The target is large ribosomal subunit protein uL18 from Nitrosomonas.

Target sequence: MLLNTKQMRLRRAKATRIKIGNSRQFRLSVHKSNNHIYAQILDPSSNRVIVSASTVEAEVKKQYPSGGTIEAAKYVGHLVAKKSIESQIYEVAFDRSGFKYHGRIKALADAARSAGMKF

Starting nanobody, numbered sequentially along the chain: QVQLVESGGGLVQAGGSLRLSCAASGFTDDYYLLAWFRRAPGKEREFVAYIVTFFGETEYTDSVKGRFTISRDHAKNTVSLQMNSLRPEDTAVYYCAKAEGVMNPGYKYWGQGTRVTVSA

Predicted starting complex, target first:
């Protein structure tokens, strides 16, 4: 029986999280849907969300009404990095939640790196 | 490797204009922060202006607001500083600098500078 696309993504995400769960680094976790992209910084010890940014936020919708674009993903990467650096978090483990590293996921990650995050 | 080369400096009378350019190479990202700093004789280097490319955010030190404009020419990958209504106190060596990250306070890459002299 073949796993569907969502089940394959969840399988990949679990393997990545097991590897990261043995780490003492903060995590940059990224998820997407057809129309939106989401990013969170997670505390390695408590697994709490420290900061987040997404295309569903009113500020982002104002600038990027269509949340499923490369430009919107770049902006979310910029914004989550801004919030992370304001919280004194500069280095993270990148958790792409089982998504392939291309398209909107790559755009978000590249923008977060260019903003000054290390991963 | 990142390289920054300034040009456009020179001697100009008060009230005149100059346009400085910073040619940036050694990276392919279109989202970065590039700033102009200046050092007057006997003074510390001071911030003049920055631009965050792609999103277009700019900021200026108060003494140059309304007189200086920072802009990017995407096709040539250059950042320019248009300096109008120049004053003798604008006399300095002007440096182009690229931030290590857009949100980080540090400037890792610097040009060698271009001299601007504003005569009374």
């Amino acid at each position: 029986m073949l796993l569907n696309t969502k089940q394959m993504r969840l399988r990949r995400a679990k393997a990545t999280r097991i590897k990261i769960g043995n780490s003492r680094q903060f995590r940059l976790s990224v998820h997407k849907s057809n129309n939106h992209i989401y990013a969170q910084i997670l505390d390695p010890s408590s697994n709490r969300v420290i900061v987040s940014a997404s295309t569903v936020e009113a500020e982002v919708k104002k600038q990027y009404p269509s949340g499923g674009t490369i430009e919107a993903a770049k902006y979310v990467g910029h914004l989550v990095a801004k919030k992370s650096i304001e919280s004194q978090i500069y280095e993270v483990a990148f958790d792409r939640s089982g998504f392939k590293y291309h398209g909107r996921i790559k755009a978000l990650a590249d923008a977060a790196r260019s903003a000054g995050m290390k991963f | 490797q990142v390289q920054l080369v300034e040009s456009g400096g020179g001697l100009v009378q008060a009230g005149g204009s100059l346009r400085l350019s910073c040619a940036a190479s050694g990276f392919t990202d279109d989202y970065y922060l590039l700033a102009w700093f200046r050092r007057a004789p006997g003074k510390e280097r001071e911030f003049v202006a920055y631009i965050v490319t792609f999103f277009g955010e700019t900021e200026y030190t108060d003494s140059v607001k309304g007189r200086f404009t920072i802009s990017r020419d995407h096709a040539k990958n250059t950042v320019s500083l248009q300096m109008n209504s120049l004053r003798p106190e604008d006399t300095a060596v002007y440096y182009c600098a690229k931030a290590e990250g857009v949100m980080n306070p540090g400037y890792k890459y610097w040009g060698q500078g271009t001299r601007v002299t504003v005569s009374a």

The structures and binding effects described here are all computed, and experiments would be needed to confirm them.

The first design carries N104G, and predicted affinity stays about the same. In the binder's CDR3, Asn104 hydrogen-bonds to the backbone of target Gly116, whereas glycine only grazes Ala115 and Gly116. That bond appears to contribute little overall. The starting nanobody remains the running best.

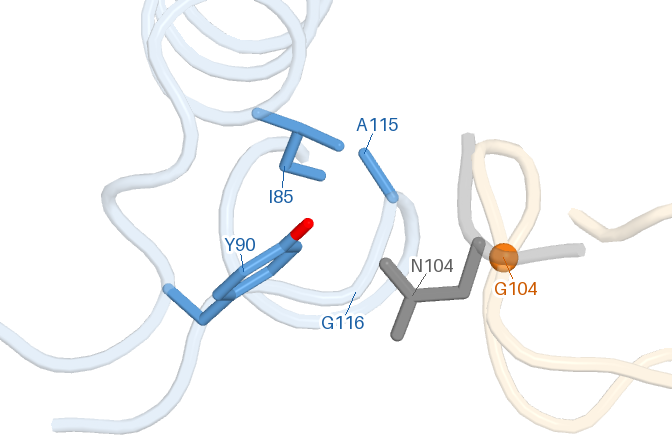
N104G is shown with the old residue in gray, the new one in orange, and target Ile85, Tyr90, Ala115 and Gly116 in blue. These views use one predicted model apiece and draw its polar contacts as dashes; only those that persist from model to model count as bonds in the text.

With D30N/F54L, computed binding goes down. The binder gives up the charge of CDR1 Asp30, which forms a salt bridge with target Lys74, and the ring of CDR2 Phe54, which rests against the same lysine. Either loss could matter, but the variant cannot be placed reliably on the target, and the two effects are not separable.

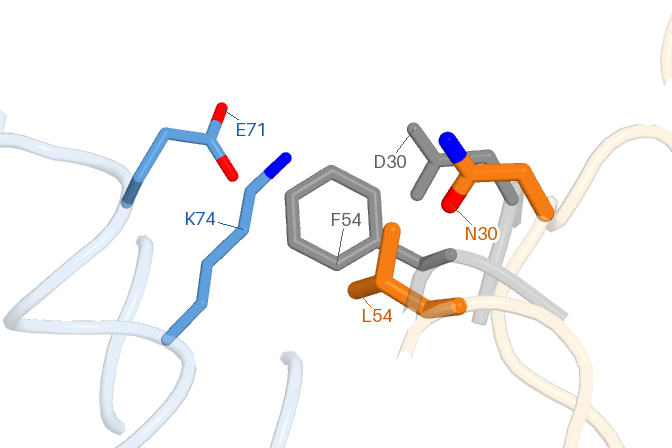
D30N/F54L is shown beside target Glu71 and Lys74.

D29T leaves predicted affinity essentially unchanged. Asp29 in CDR1 hydrogen-bonds to target Ser114, which threonine hardly reaches. This polar contact also seems dispensable, but with no advantage the mutation is not kept.

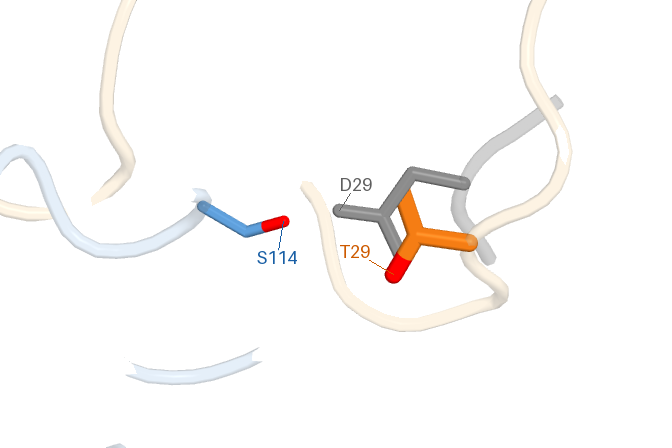
D29T appears next to target Ser114.

V102I brings a predicted loss. Val102 in CDR3 lies against target Ala115, and its backbone hydrogen-bonds to the backbones of Ser114 and Ala115. Isoleucine's contacts are uncertain, but its extra carbon may be hard to accommodate where two main chains approach so closely.

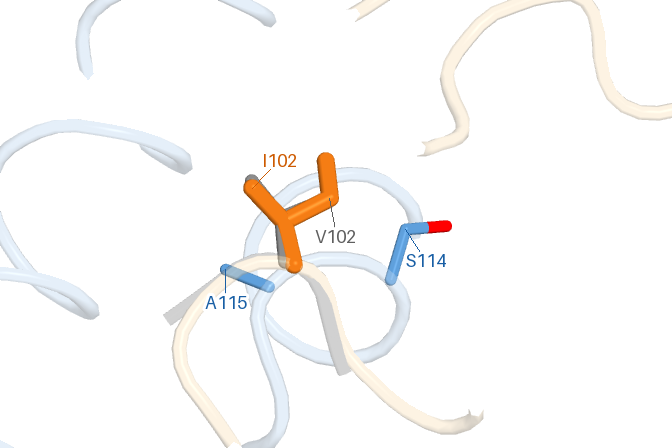
V102I is drawn with target Ser114 and Ala115.

Predicted affinity falls with F54R. The binder's aromatic ring against target Lys74 gives way to a flexible, positively charged side chain. No dependable model of the complex results, though lost packing and repulsion from the lysine are both plausible causes.

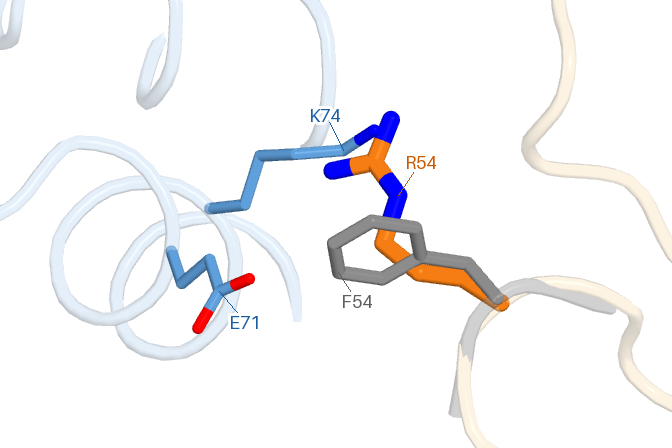
F54R is overlaid on the earlier design's pose, near target Glu71 and Lys74.

The next design combines F55W/V102N, and computed binding goes down. Phe55 in CDR2 nestles against target Lys74, Tyr75 and His78, where tryptophan would need more room. Asparagine meanwhile puts a polar amide in place of the valine that meets target Ala115. The new arrangement is unresolved, and either mutation could be responsible.

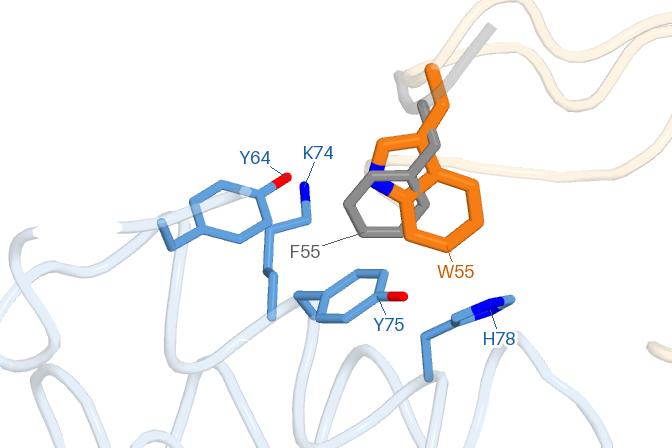
F55W is superimposed on the earlier pose, with target Tyr64, Lys74, Tyr75 and His78.

For Y31S, the result is a predicted loss. Tyr31 in CDR1 hydrogen-bonds to target His78 and fits against His78, Ala111, Ser114 and Ala115. Serine's position is uncertain, but although it retains a hydroxyl, it is probably too short to span this patch.

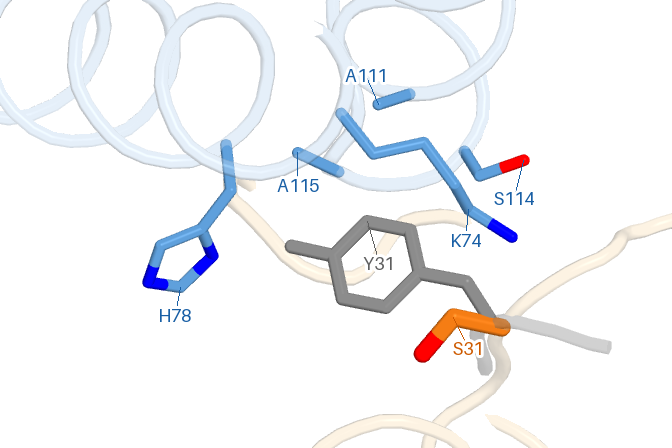
Y31S is laid onto the earlier pose among target Lys74, His78, Ala111, Ser114 and Ala115.

When V102T is tried, predicted affinity falls. Threonine has nearly the shape of the binder's valine, with a hydroxyl replacing a methyl group. The model offers no firm contacts, but the result suggests that the spot against target Ala115 favors a nonpolar surface as well as a suitable size.

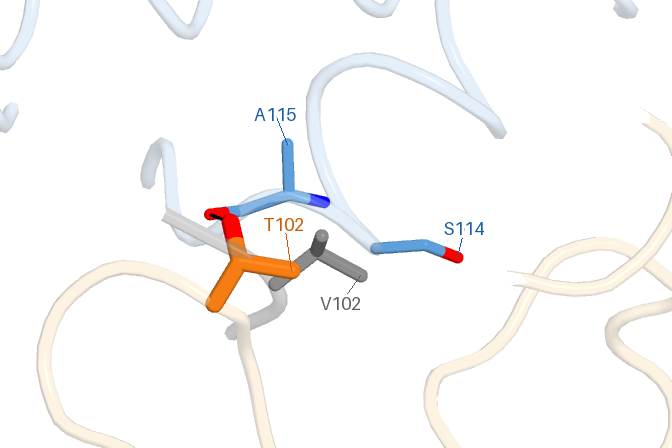
V102T is shown alongside target Ser114 and Ala115.

Computed binding goes down for D29S/F55T. The pair alters the binder's hydrogen-bond partner for target Ser114 and removes the ring lying against Lys74, Tyr75 and His78, leaving no clear binding geometry. Since D29T is tolerated, the missing ring is the likelier cause, although this design does not isolate it.

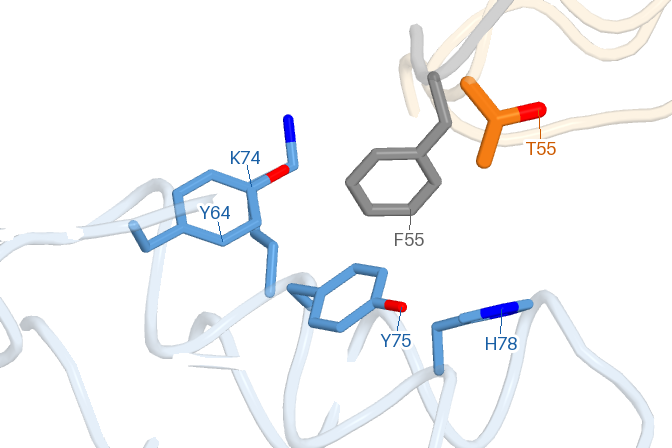
F55T appears with target Tyr64, Lys74, Tyr75 and His78.

V102L gives a predicted loss. Leucine preserves the hydrophobic character of the binder residue facing target Ala115, but it is longer and branches farther from the backbone. Its placement is unsettled. Taken with isoleucine and threonine, it suggests that this site prefers a side chain that is both compact and nonpolar.

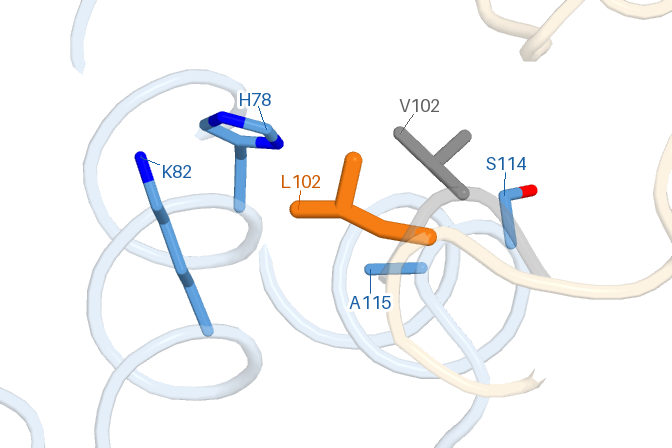
V102L is drawn near target His78, Lys82, Ser114 and Ala115.

With D29A/Y31T, predicted affinity falls. Alanine cannot make the binder's side-chain hydrogen bond to target Ser114, and threonine lacks the ring that reaches across His78 and its neighbors. The new contacts cannot be assigned, but the Y31S result suggests that losing tyrosine could be enough.

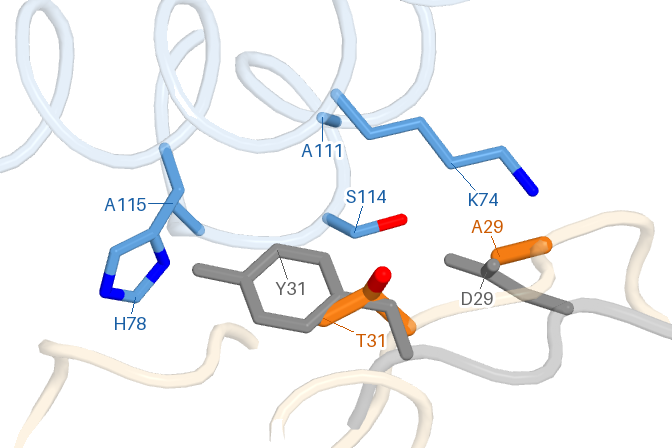
D29A/Y31T is shown with target Lys74, His78, Ala111, Ser114 and Ala115.

Y31W/N104M produces a predicted loss. Tryptophan keeps binder position 31 aromatic, but is bulkier and has no hydroxyl to offer target His78. Methionine lacks the amide that bonds to target Gly116. The tolerance of N104G points toward tryptophan as the cause, yet without a trustworthy structure, a poor fit of methionine remains possible.

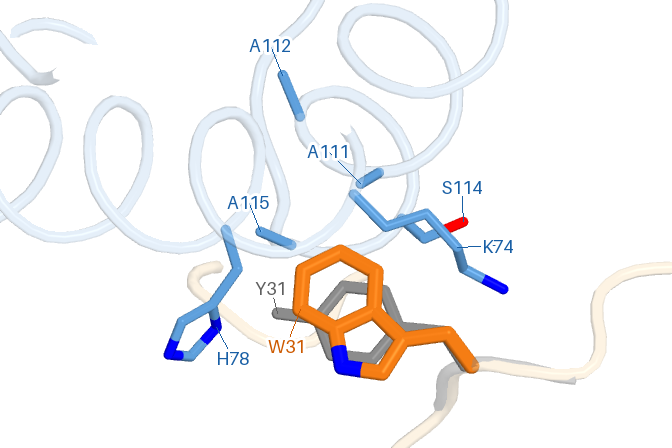
Y31W is overlaid on the earlier pose beside target Lys74, His78, Ala111, Ala112, Ser114 and Ala115.

With F54A, computed binding goes down. Alanine's contacts are uncertain, but a lone methyl group is unlikely to cover target Lys74 as the binder's phenylalanine does. Together with the leucine and arginine designs, this suggests that the lysine's long hydrocarbon stem is best met by a flat ring.

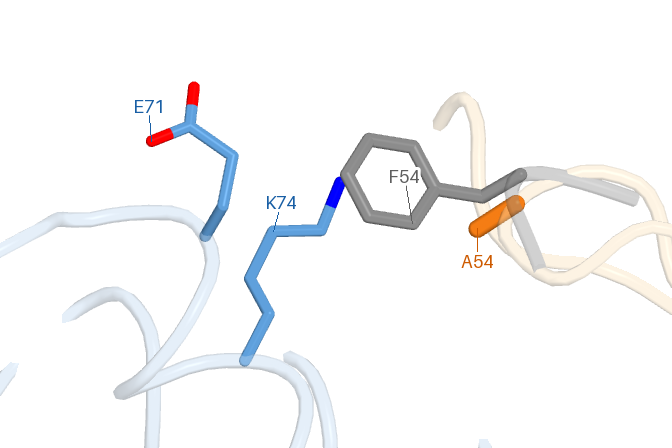
F54A is drawn next to target Glu71 and Lys74.

With G101R, predicted affinity rises. Gly101 in CDR3 only brushes target Ser114, Ala115 and Gly116, while arginine settles against Gly116. Binder Asn104 loses its hydrogen bond to that residue, so the added contact apparently outweighs a bond that already seemed expendable. This design replaces the starting nanobody as the running best.

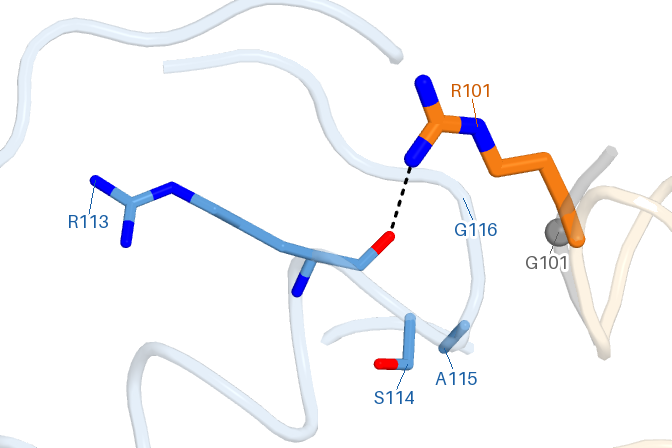
G101R appears beside target Arg113, Ser114, Ala115 and Gly116.

Adding D30T/Y31D causes a large predicted loss. Threonine cannot form the binder's salt bridge with target Lys74, and aspartate puts a short, charged group where tyrosine covered target His78, Ala111 and Ala115. The complex cannot be modelled with confidence, but removing two neighboring CDR1 contacts at once may explain the size of the drop.

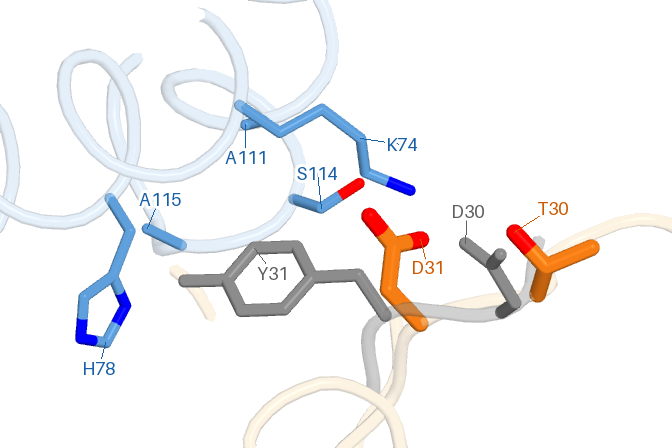
D30T/Y31D is superimposed on the earlier pose among target Lys74, His78, Ala111, Ser114 and Ala115.

F54Y brings a predicted gain. In the running best, binder Phe54 lies against target Glu71 and Lys74, while tyrosine rests on Lys74 alone. Keeping the ring fits the earlier results at this position, but no new hydrogen bond appears, and the contacts do not explain the improvement. The running best now carries G101R and F54Y.

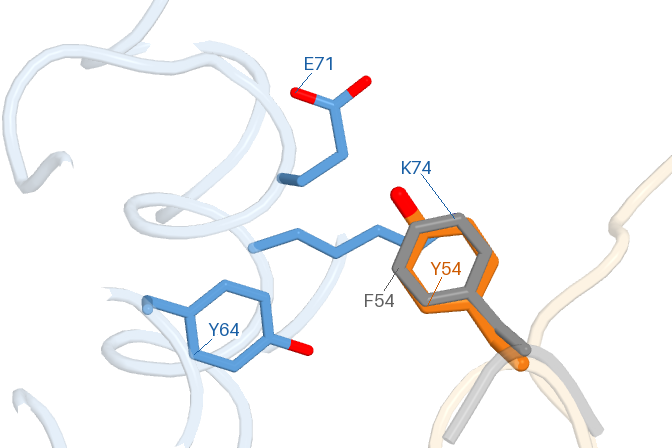
F54Y is shown near target Tyr64, Glu71 and Lys74.

For Y31F, predicted affinity falls sharply. Binder Tyr31 now touches target Lys74 as well as His78, Ala111, Ser114 and Ala115, and it still hydrogen-bonds to His78. Phenylalanine lacks only the hydroxyl, yet the variant has no reliable placement. This suggests that the site needs the hydrogen bond along with the ring.

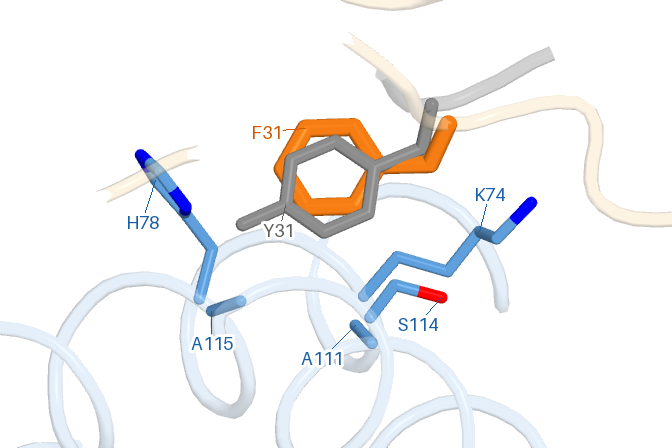
Y31F is drawn with target Lys74, His78, Ala111, Ser114 and Ala115.

With T53V/N104G, computed binding goes up. Neither threonine nor valine at CDR2 position 53 keeps a steady contact with the target. Binder Asn104 by now only skims target Tyr90 and Ala115, and glycine just grazes Ala115, so direct contacts do not account for the result. An effect on loop shape is possible, but neither mutation can be credited alone, since N104G was neutral in the starting nanobody and T53V is not tried separately. Both are kept.

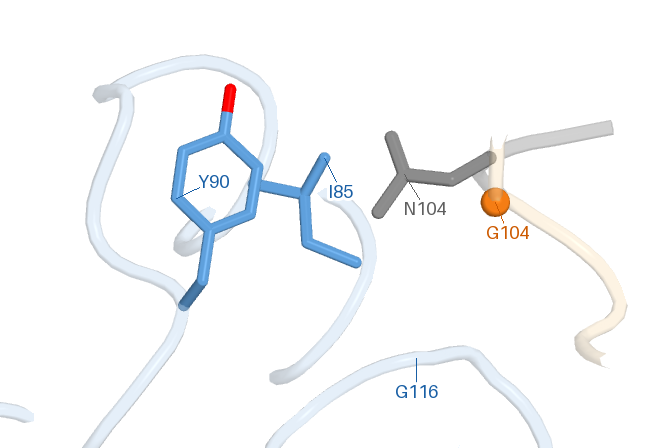
N104G appears with target Ile85, Tyr90 and Gly116.

The best design overall carries T53V/F54Y/G101R/N104G, and its predicted affinity is far higher than that of the starting nanobody.

Final sequence: QVQLVESGGGLVQAGGSLRLSCAASGFTDDYYLLAWFRRAPGKEREFVAYIVVYFGETEYTDSVKGRFTISRDHAKNTVSLQMNSLRPEDTAVYYCAKAERVMGPGYKYWGQGTRVTVSA

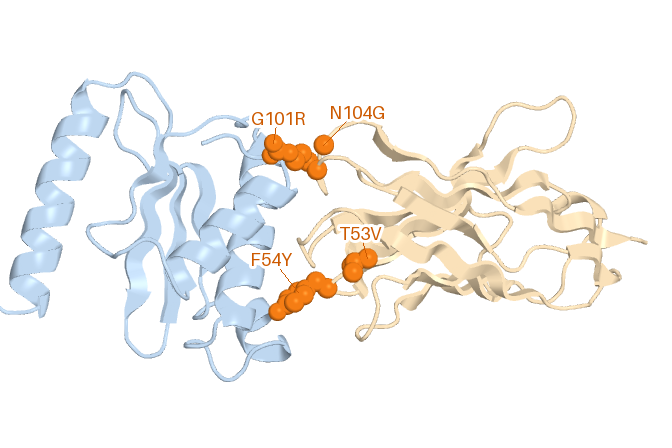
The whole final complex is shown with the target in pale blue, the binder in pale orange, and the side chains that differ from the start as orange spheres.

The predictions favor a binder that covers the target helix bearing Lys74 and His78 with aromatic rings. The clearest preference is for tyrosine at binder position 31, whose ring spans the patch from His78 to Ala115 while its hydroxyl bonds to His78. Position 54 favors a ring against target Lys74, with tyrosine ahead of phenylalanine. Binder Phe55 and the Asp30 salt bridge to that lysine also seem worth keeping, although each is changed only alongside another mutation.

Around target Ser114, Ala115 and Gly116, the predictions favor a close approach by CDR3. Binder position 102 does best with compact, nonpolar valine, which pairs backbone to backbone with the target. Arginine is preferred to glycine at 101, and in the final model it lies against target Ser114 and Gly116 and hydrogen-bonds to the backbone of Arg113. Binder Met103 sits among target His78, Lys82, Ile85 and Ala115, and binder Glu57 bonds to His78, though neither is varied. The hydrogen bonds from binder positions 29 and 104 appear dispensable. The changes the predictions argue against are removing the ring or hydroxyl at 31, giving up the rings at 54 or 55, and making 102 larger or more polar.